Researcher: The target is an acetyltransferase from Eubacteriales: MEKDTRTEFEKMEAGEMFWNSDAKIGELKKHARRLADRFNATTEDEDQLRLSLLKELFGDCDDDIFIKPPFHCDYGFHIHVGKNFFANFQCVMLDAAPITIGDNCLMGPQTCLYTVSHPMDSKTRIANYVSGQPITIGDNVWFGGNCIVLPGVNIGNNVVVGAGSVVTKDIPDNAVVVGNPARIIRYTT

The starting design is a 65-residue minibinder: SYKPAEEKYNIFKEMYDEILEDFKKDYPNPEDYEDPDDPENEDYFEELAILEEMAELFKEYEEQR

Backbone model:
């Protein structure tokens, strides 16, 4: 049987389980942490510094990005947002797998996007193995405050996610959802 | 110092107006849903809360323009 010779970073990029204590993985997270710490230490008078830090932290974003600190993520380079992105206070993006967001997203305060999960097997979990499933979010999505999006969820375009929702499944275009687990309560046109 | 893009505001305002119009059609007599502890009223109060959150944000943006 051939031995898997891939690095833990290569396993992460393949969407497979990887060892979260790996030295290279740790370096990538420390790099992102340093940028996020600097961003989170800024004041409202430092808009240009905030922009430059977000441009360095995120995989992709436009110059019109606006995030109210504090903001937290694991890697940053897996985060891709479109035009007119807004996030309110205390948002979290755990980007062990890609998070891709279209144009005009509004994230209410304390809204969290989680791509990472731990294995159910306790020995593997205790040894610090994790896996990631990407999140995709389309255009014109509004998140109320305190929303959670779980790993692997795909949200379409023109979606409203009511405050306090836990999104466990894909949301089609033009839906209004609410609750834990989130359910569709209305469609728009 | 956040200033939303006008196109983004307009997109969400249009979504809000549509949601509100359909909400009023589905719940024409608000007095029928007065008890928030009645589980039959859950959808009404949950959607009302969404509309109120959106409206408050629009009020804030209008005051800043």
């Amino acid at each position: 049987m051939e031995k898997d010779t891939r690095t833990e970073f290569e396993k992460m990029e393949a969407g497979e389980m990887f060892w979260n204590s790996d030295a290279k993985i740790g370096e990538l997270k420390k790099h992102a942490r340093r940028l996020a710490d600097r961003f989170n230490a800024t004041t409202e008078d430092e808009d240009q510094l905030r922009l430059s830090l977000l441009k360095e932290l995120f995989g992709d974003c436009d110059d019109d990005i606006f995030i109210k600190p504090p903001f937290h993520c694991d890697y940053g380079f897996h985060i891709h947002v479109g035009k007119n992105f807004f996030a309110n206070f205390q948002c979290v993006m755990l980007d062990a797998a890609p998070i891709t967001i279209g144009d005009n997203c509004l994230m209410g305060p304390q809204t969290c996007l989680y791509t990472v999960s731990h294995p159910m097997d306790s020995k593997t979990r205790i040894a610090n193995y994790v896996s990631g499933q990407p999140i995709t979010i389309g255009d014109n999505v509004w998140f109320g405050g305190n929303c959670i999006v779980l790993p692997g969820v795909n949200i379409g375009n023109n979606v409203v996610v009511g405050a306090g929702s836990v999104v466990t499944k894909d949301i089609p275009d033009n839906a209004v959802v609410v609750g834990n687990p989130a359910r569709i309560i209305r469609y728009t046109t | 110092s956040y200033k939303p893009a006008e196109e983004k505001y307009n997109i969400f305002k249009e979504m809000y107006d549509e949601i509100l119009e359909d909400f009023k059609k589905d719940y024409p007599n608000p007095e029928d849903y007065e008890d928030p502890d009645d589980p039959e009223n859950e959808d009404y109060f949950e959607e009302l809360a969404i509309l109120e959150e959106m409206a408050e944000l629009f009020k804030e943006y209008e005051e800043q323009r």

Where does it sit?

Modeller: Its two helices lie across target strands and loops. The site includes a hydrophobic patch around Leu106 and Trp142, the aromatic pair Phe66 and Phe86, the positively charged Arg183 and Arg186, and Thr188 and Thr189 at the chain's end. All structures and binding effects here are computed, so they are plausible estimates rather than measurements.

Researcher: The first trial changes binder Ala5 to Thr and Phe12 to His. What happens?

Modeller: Ala5 grazes target Asn84, while Phe12 nestles among target Asn104, Leu106, Asn140, Val141 and Trp142. Predicted binding is essentially unchanged, so the starting design stays. His12 keeps much of that packing and hydrogen-bonds to the target's Asn104 backbone, suggesting that another flat ring can serve here.

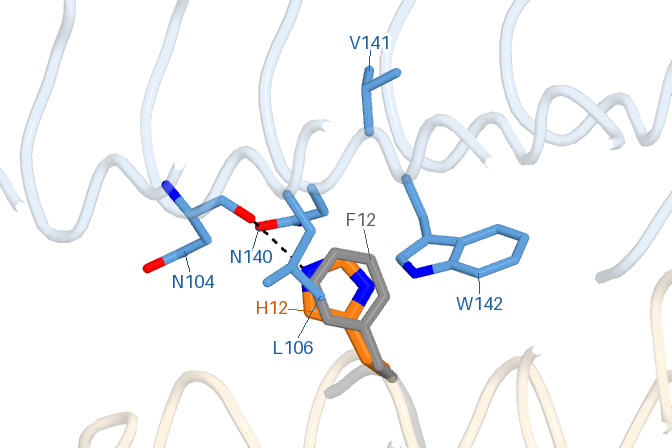
Binder Phe12 to His, with the old side chain gray, the new one orange, and target Asn104, Leu106, Asn140, Val141 and Trp142 blue. These views use one predicted model apiece and draw its polar contacts as dashes; the discussion ignores those that don't recur across predictions.

Researcher: What about binder Tyr2 to Glu with Asp43 to Leu?

Modeller: Tyr2 rests against target Phe66 and Phe86, and Asp43 forms a salt bridge with target Arg183. The pair is predicted to impair binding and is dropped. Glu2 finds no lasting partner, and Leu43 trades the salt bridge for contact with target Ile185. Losing either the aromatic packing or the charge pairing could be responsible.

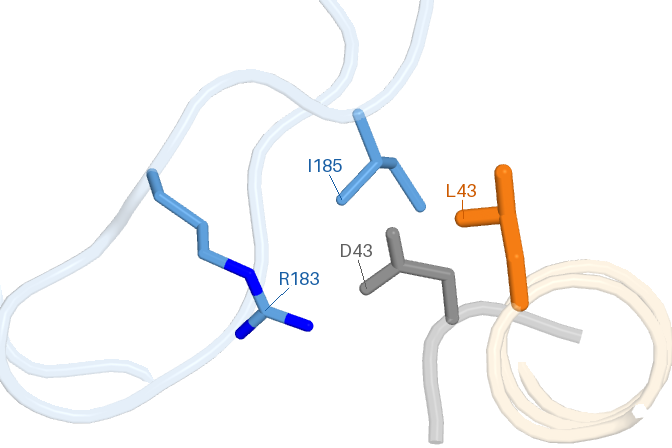
Binder Asp43 to Leu, with target Arg183 and Ile185.

Researcher: And binder Glu18 to His with Glu47 to Trp?

Modeller: Glu18 lies against target Thr188 and hydrogen-bonds to Thr189; Glu47 touches target Ile185 and forms a salt bridge with Arg186. The predicted loss is large, and neither substitution is kept. The variant cannot be placed reliably on the target, so its contacts are unknown. Removing both acidic anchors may be the cause.

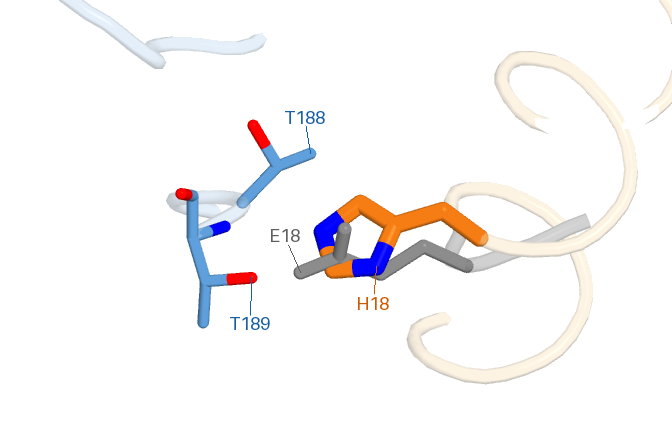
Binder Glu18 to His, overlaid on the earlier design's pose, with target Thr188 and Thr189.

Researcher: How do binder Phe12 to Val and Asp22 to Gly fare?

Modeller: Phe12 fills the space by target Leu106 and Trp142, and Asp22 leans on target Arg186. The substitutions are predicted to destabilize the complex and are discarded. Val12 only brushes Leu106, while the Gly22 backbone hydrogen-bonds to Arg186. Valine is probably too small to replace the ring, and glycine may also loosen the first helix.

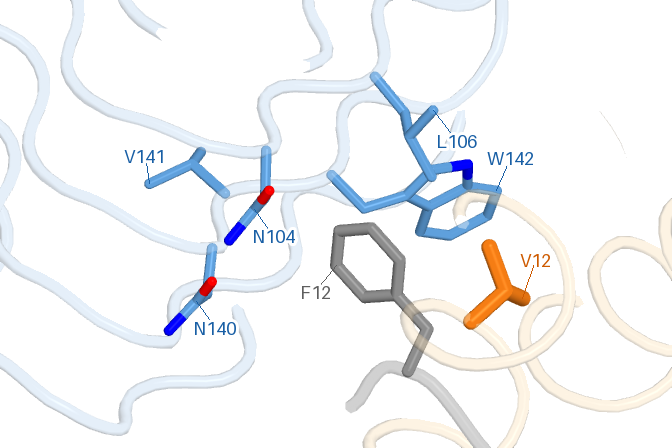
Binder Phe12 to Val, with target Asn104, Leu106, Asn140, Val141 and Trp142.

Researcher: What about binder Lys8 to Ala, Glu18 to Lys and Leu57 to Phe?

Modeller: Lys8 hydrogen-bonds to the target backbone at Asn84 and Cys105 and touches Asn104 and Leu106. Glu18 holds target Thr189, and Leu57, in the second helix, meets target Trp142. Together they give a predicted gain, making this the best design so far. Phe57 spans both Leu106 and Trp142, while Ala8 still touches Asn104 and Lys18 touches Thr189, both without hydrogen bonds. Broader cover of the hydrophobic patch may outweigh those lost bonds, though no substitution is isolated.

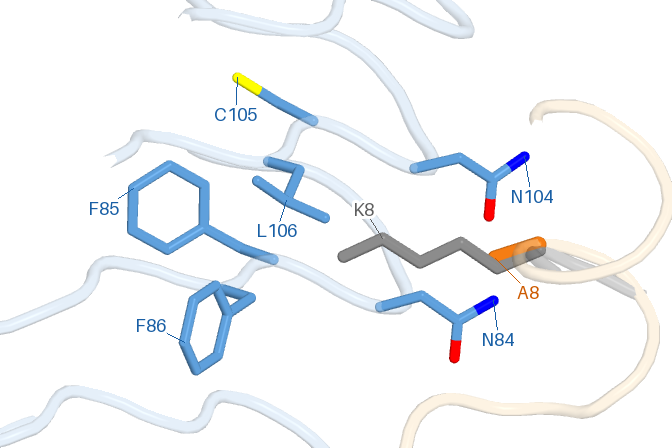
Binder Lys8 to Ala, with target residues including Asn84, Asn104, Cys105 and Leu106.

Researcher: On that design, what comes of binder Tyr2 to Leu, Ile11 to His and Met15 to His?

Modeller: Tyr2 sits on the target's aromatic pair, Ile11 on target Asn140, and Met15 on target Asn140, Asn158 and Thr188. This trial is predicted to impair binding severely and is set aside. Leu2 has no steady contact, His11 shifts to target Asn104, and His15 retains only Asn158. Binder Phe12 also loses some packing, so the polar histidines may disturb the first helix's fit, on top of the lost ring at position 2.

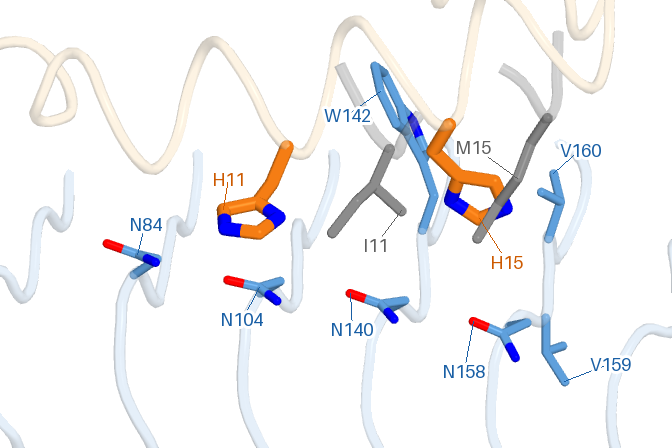
Binder Met15 to His and Ile11 to His, with target residues including Asn104, Asn140 and Asn158.

Researcher: And binder Tyr2 to Phe, Lys18 to Leu and Asp22 to Glu?

Modeller: The old residues touch the target's aromatic pair, Thr189 and Arg186, respectively. Predicted binding holds about level, and nothing is carried forward. Phe2 contacts target Phe66 and Lys68, Leu18 skims target Thr188, and Glu22 stays on Arg186. Preserving the ring and the acid probably makes those changes mild, and Lys18 has no hydrogen bond with the target to lose.

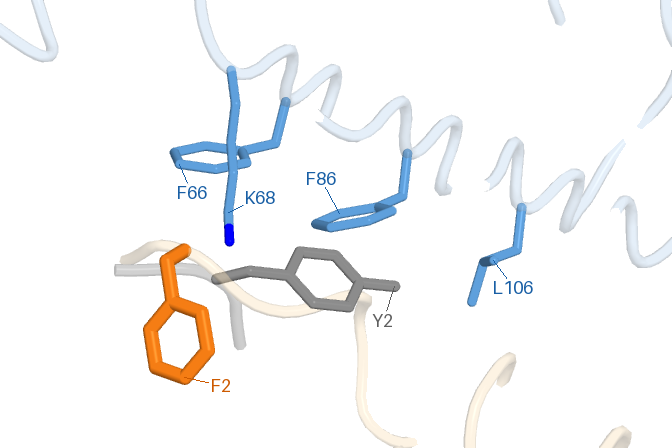
Binder Tyr2 to Phe, with target Phe66, Lys68, Phe86 and Leu106.

Researcher: What do binder Ser1 to Glu, Asp22 to Gln and Ile50 to Val do?

Modeller: The Ser1 backbone hydrogen-bonds to target Glu44, Asp22 meets target Arg186, and Ile50 lies over target Gly162. Again there is no clear predicted change, so the best design so far stands. Glu1 sits near the like-charged Glu44, Gln22 keeps the Arg186 contact, and Val50 only grazes Gly162 and nearby target valines. The contacts do not explain why the repulsion and looser packing seem to cost so little.

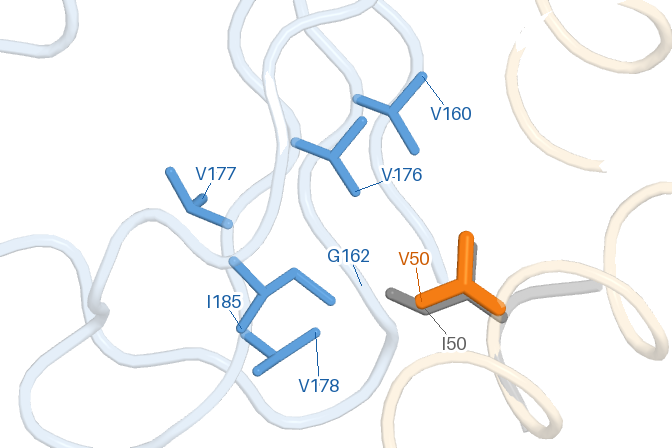
Binder Ile50 to Val, with target residues including Val160, Gly162, Val176 and Val178.

Researcher: How about binder Ala8 to Gln with Glu46 to Asp?

Modeller: Ala8 touches target Asn104, while Glu46 rests on target Val178 and pairs with Arg183. The combination is predicted to stabilize the complex, and both substitutions are kept. Gln8 hydrogen-bonds to the target backbone at Asn84 and Asn104, and Asp46 preserves the packing and salt bridge. An amide that reaches the loop backbone is a plausible reason, although the shorter acid may contribute too.

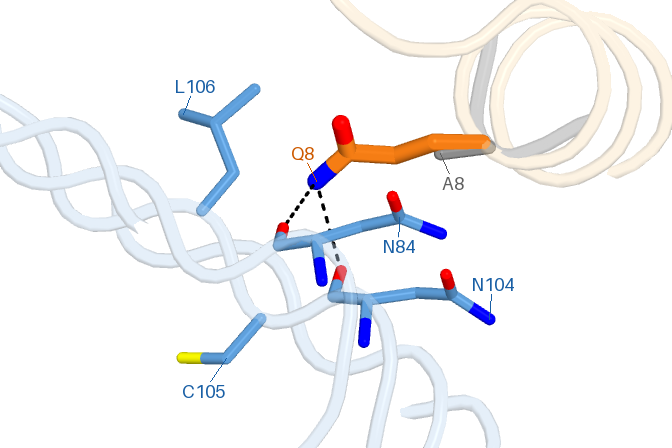
Binder Ala8 to Gln, with target Asn84, Asn104, Cys105 and Leu106.

Researcher: And binder Lys18 to Glu on its own?

Modeller: Lys18 simply rests against target Thr189. Restoring glutamate is predicted to improve binding, and this becomes the best design so far. Glu18 touches both target Thr188 and Thr189 and hydrogen-bonds to the latter's backbone and side chain. A carboxylate can accept hydrogen bonds where lysine cannot, which probably explains the gain. It also suggests that the earlier trial introducing Lys18 gained despite that substitution.

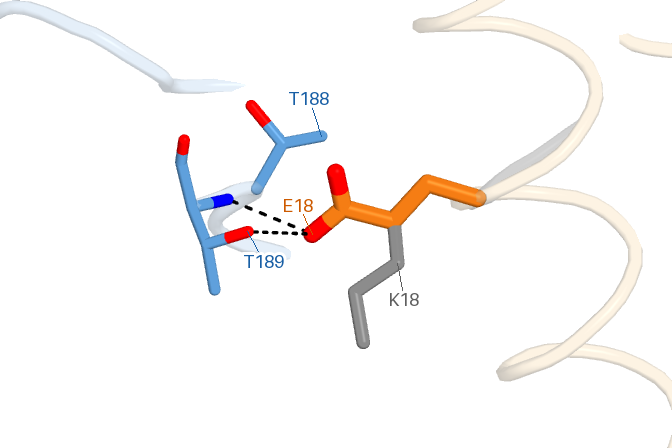
Binder Lys18 to Glu, with target Thr188 and Thr189.

Researcher: What follows from binder Glu7 to Arg with Glu53 to Lys?

Modeller: Glu7 hardly reaches target Asn104, whereas Glu53 hydrogen-bonds to the backbone of target Gly145. The result is a large predicted loss, and both are rejected. Arg7 remains peripheral, while Lys53 loses the backbone bond and only brushes target Trp142. That missing acceptor is a likely cause, but either charge reversal could also be unfavorable near a site bearing arginines.

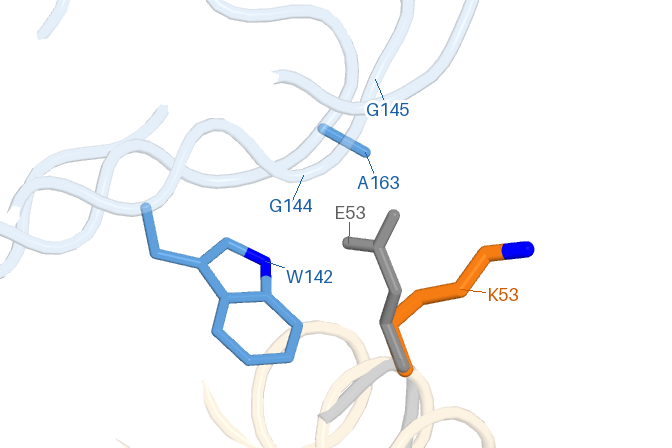
Binder Glu53 to Lys, with target Trp142, Gly144, Gly145 and Ala163.

Researcher: What about binder Phe23 to Asp?

Modeller: Phe23 makes only glancing contact with target Arg186. The substitution is predicted to impair binding and is not kept. Asp23 is just as marginal and forms no salt bridge, so its target contacts explain little. The phenylalanine may instead support the binder's own fold.

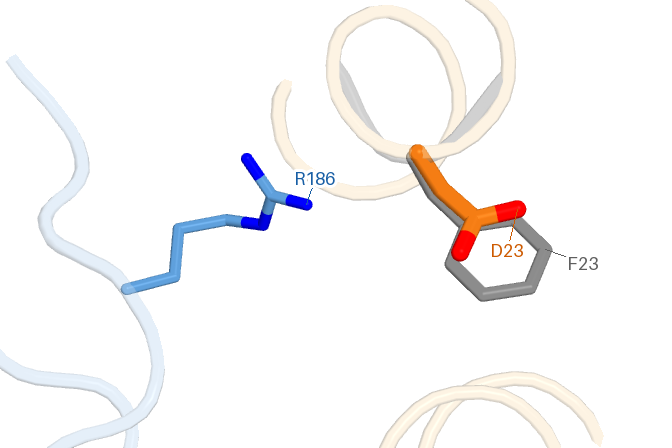
Binder Phe23 to Asp, with target Arg186.

Researcher: And binder Asp22 to Pro?

Modeller: Asp22 leans on target Arg186 from the first helix. Proline is predicted to destabilize the complex, so aspartate stays. Pro22 still touches Arg186, but binder Glu18 loses its bond to the target's Thr189 backbone. Proline lacks the backbone NH that a helix relies on, so it probably distorts this stretch.

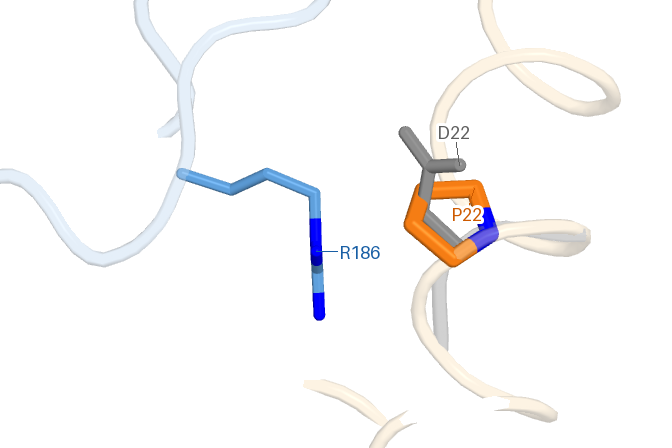
Binder Asp22 to Pro, with target Arg186.

Researcher: How do binder Ile11 to Ser, Glu18 to Gln and Asp22 to Glu fare?

Modeller: Ile11 covers target Asn140, Glu18 bonds to target Thr189, and Asp22 touches target Arg186. There is a predicted loss, and none is retained. Ser11 and Glu22 keep those partners, but Gln18 touches only target Thr188. The lost Thr189 bonds are a reasonable suspect, though the smaller side chain at position 11 may matter as well.

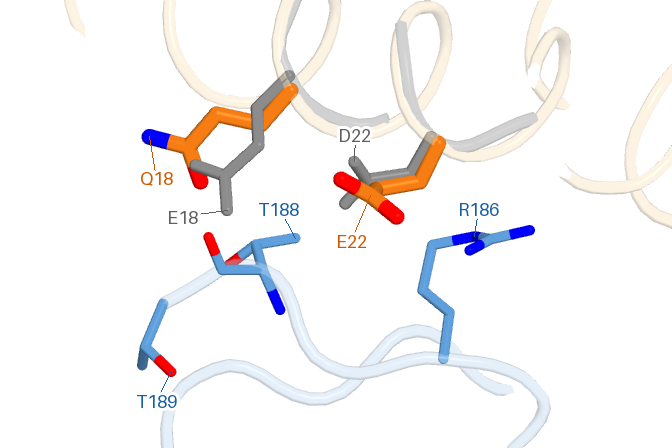
Binder Glu18 to Gln and Asp22 to Glu, with target Arg186, Thr188 and Thr189.

Researcher: What about binder Glu18 to Ala with Asp46 to Glu?

Modeller: Glu18 engages the target's terminal threonines, and Asp46 contacts target Val178 and Arg183. The pair is predicted to impair binding and is dropped. Ala18 scarcely reaches target Thr188, while Glu46 keeps the packing and salt bridge. This again fits a preference for glutamate at position 18, without excluding a cost from the longer acid at 46.

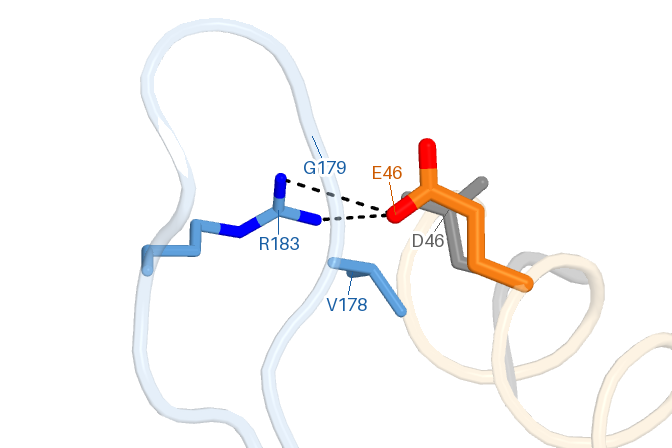
Binder Asp46 to Glu, with target Val178, Gly179 and Arg183.

Researcher: Which design is best overall?

Modeller: The one that differs from the start by Lys8 to Gln, Glu46 to Asp and Leu57 to Phe. It shows a large predicted gain over the start, with a confidently modelled interface: SYKPAEEQYNIFKEMYDEILEDFKKDYPNPEDYEDPDDPENEDYFDELAILEEMAEFFKEYEEQR

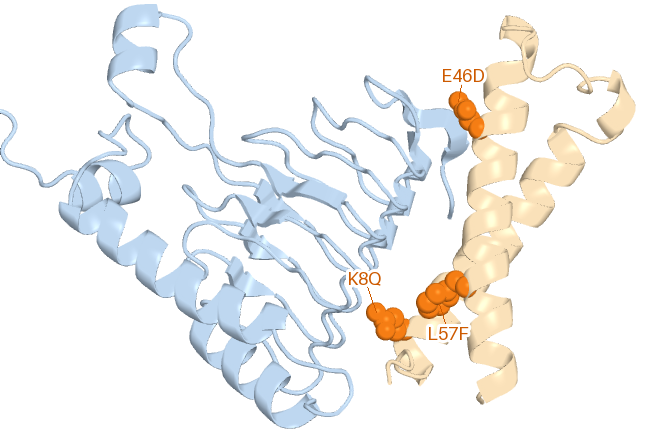
The whole final complex, with the target pale blue, the binder pale orange and the side chains that differ from the start as orange spheres.

Researcher: So what does this target want from a binder?

Modeller: The predictions favor rings at binder positions 12 and 57 over target Leu106 and Trp142, and another at position 2 beside target Phe66. Binder Ile11, Met15, Ile19, Ile50 and Met54 supply the surrounding packing. They also favor polar side chains that reach the target backbone: binder Gln8 to Asn84 and Asn104, Glu53 to Gly145, and Glu18 to Thr189. Binder acids at 42, 43 and 46 pair with target Arg183, and those at 26 and 47 with target Arg186.

They disfavor nonaromatic residues at binder positions 2 and 12, histidines at 11 and 15, replacing the acids at 18, 43, 47 or 53, helix breakers at 22, and aspartate at 23. The clearest evidence is for Glu18 over lysine and against Pro22 and Asp23, since those substitutions appear alone; the rest is inferred from combined trials and modelled contacts.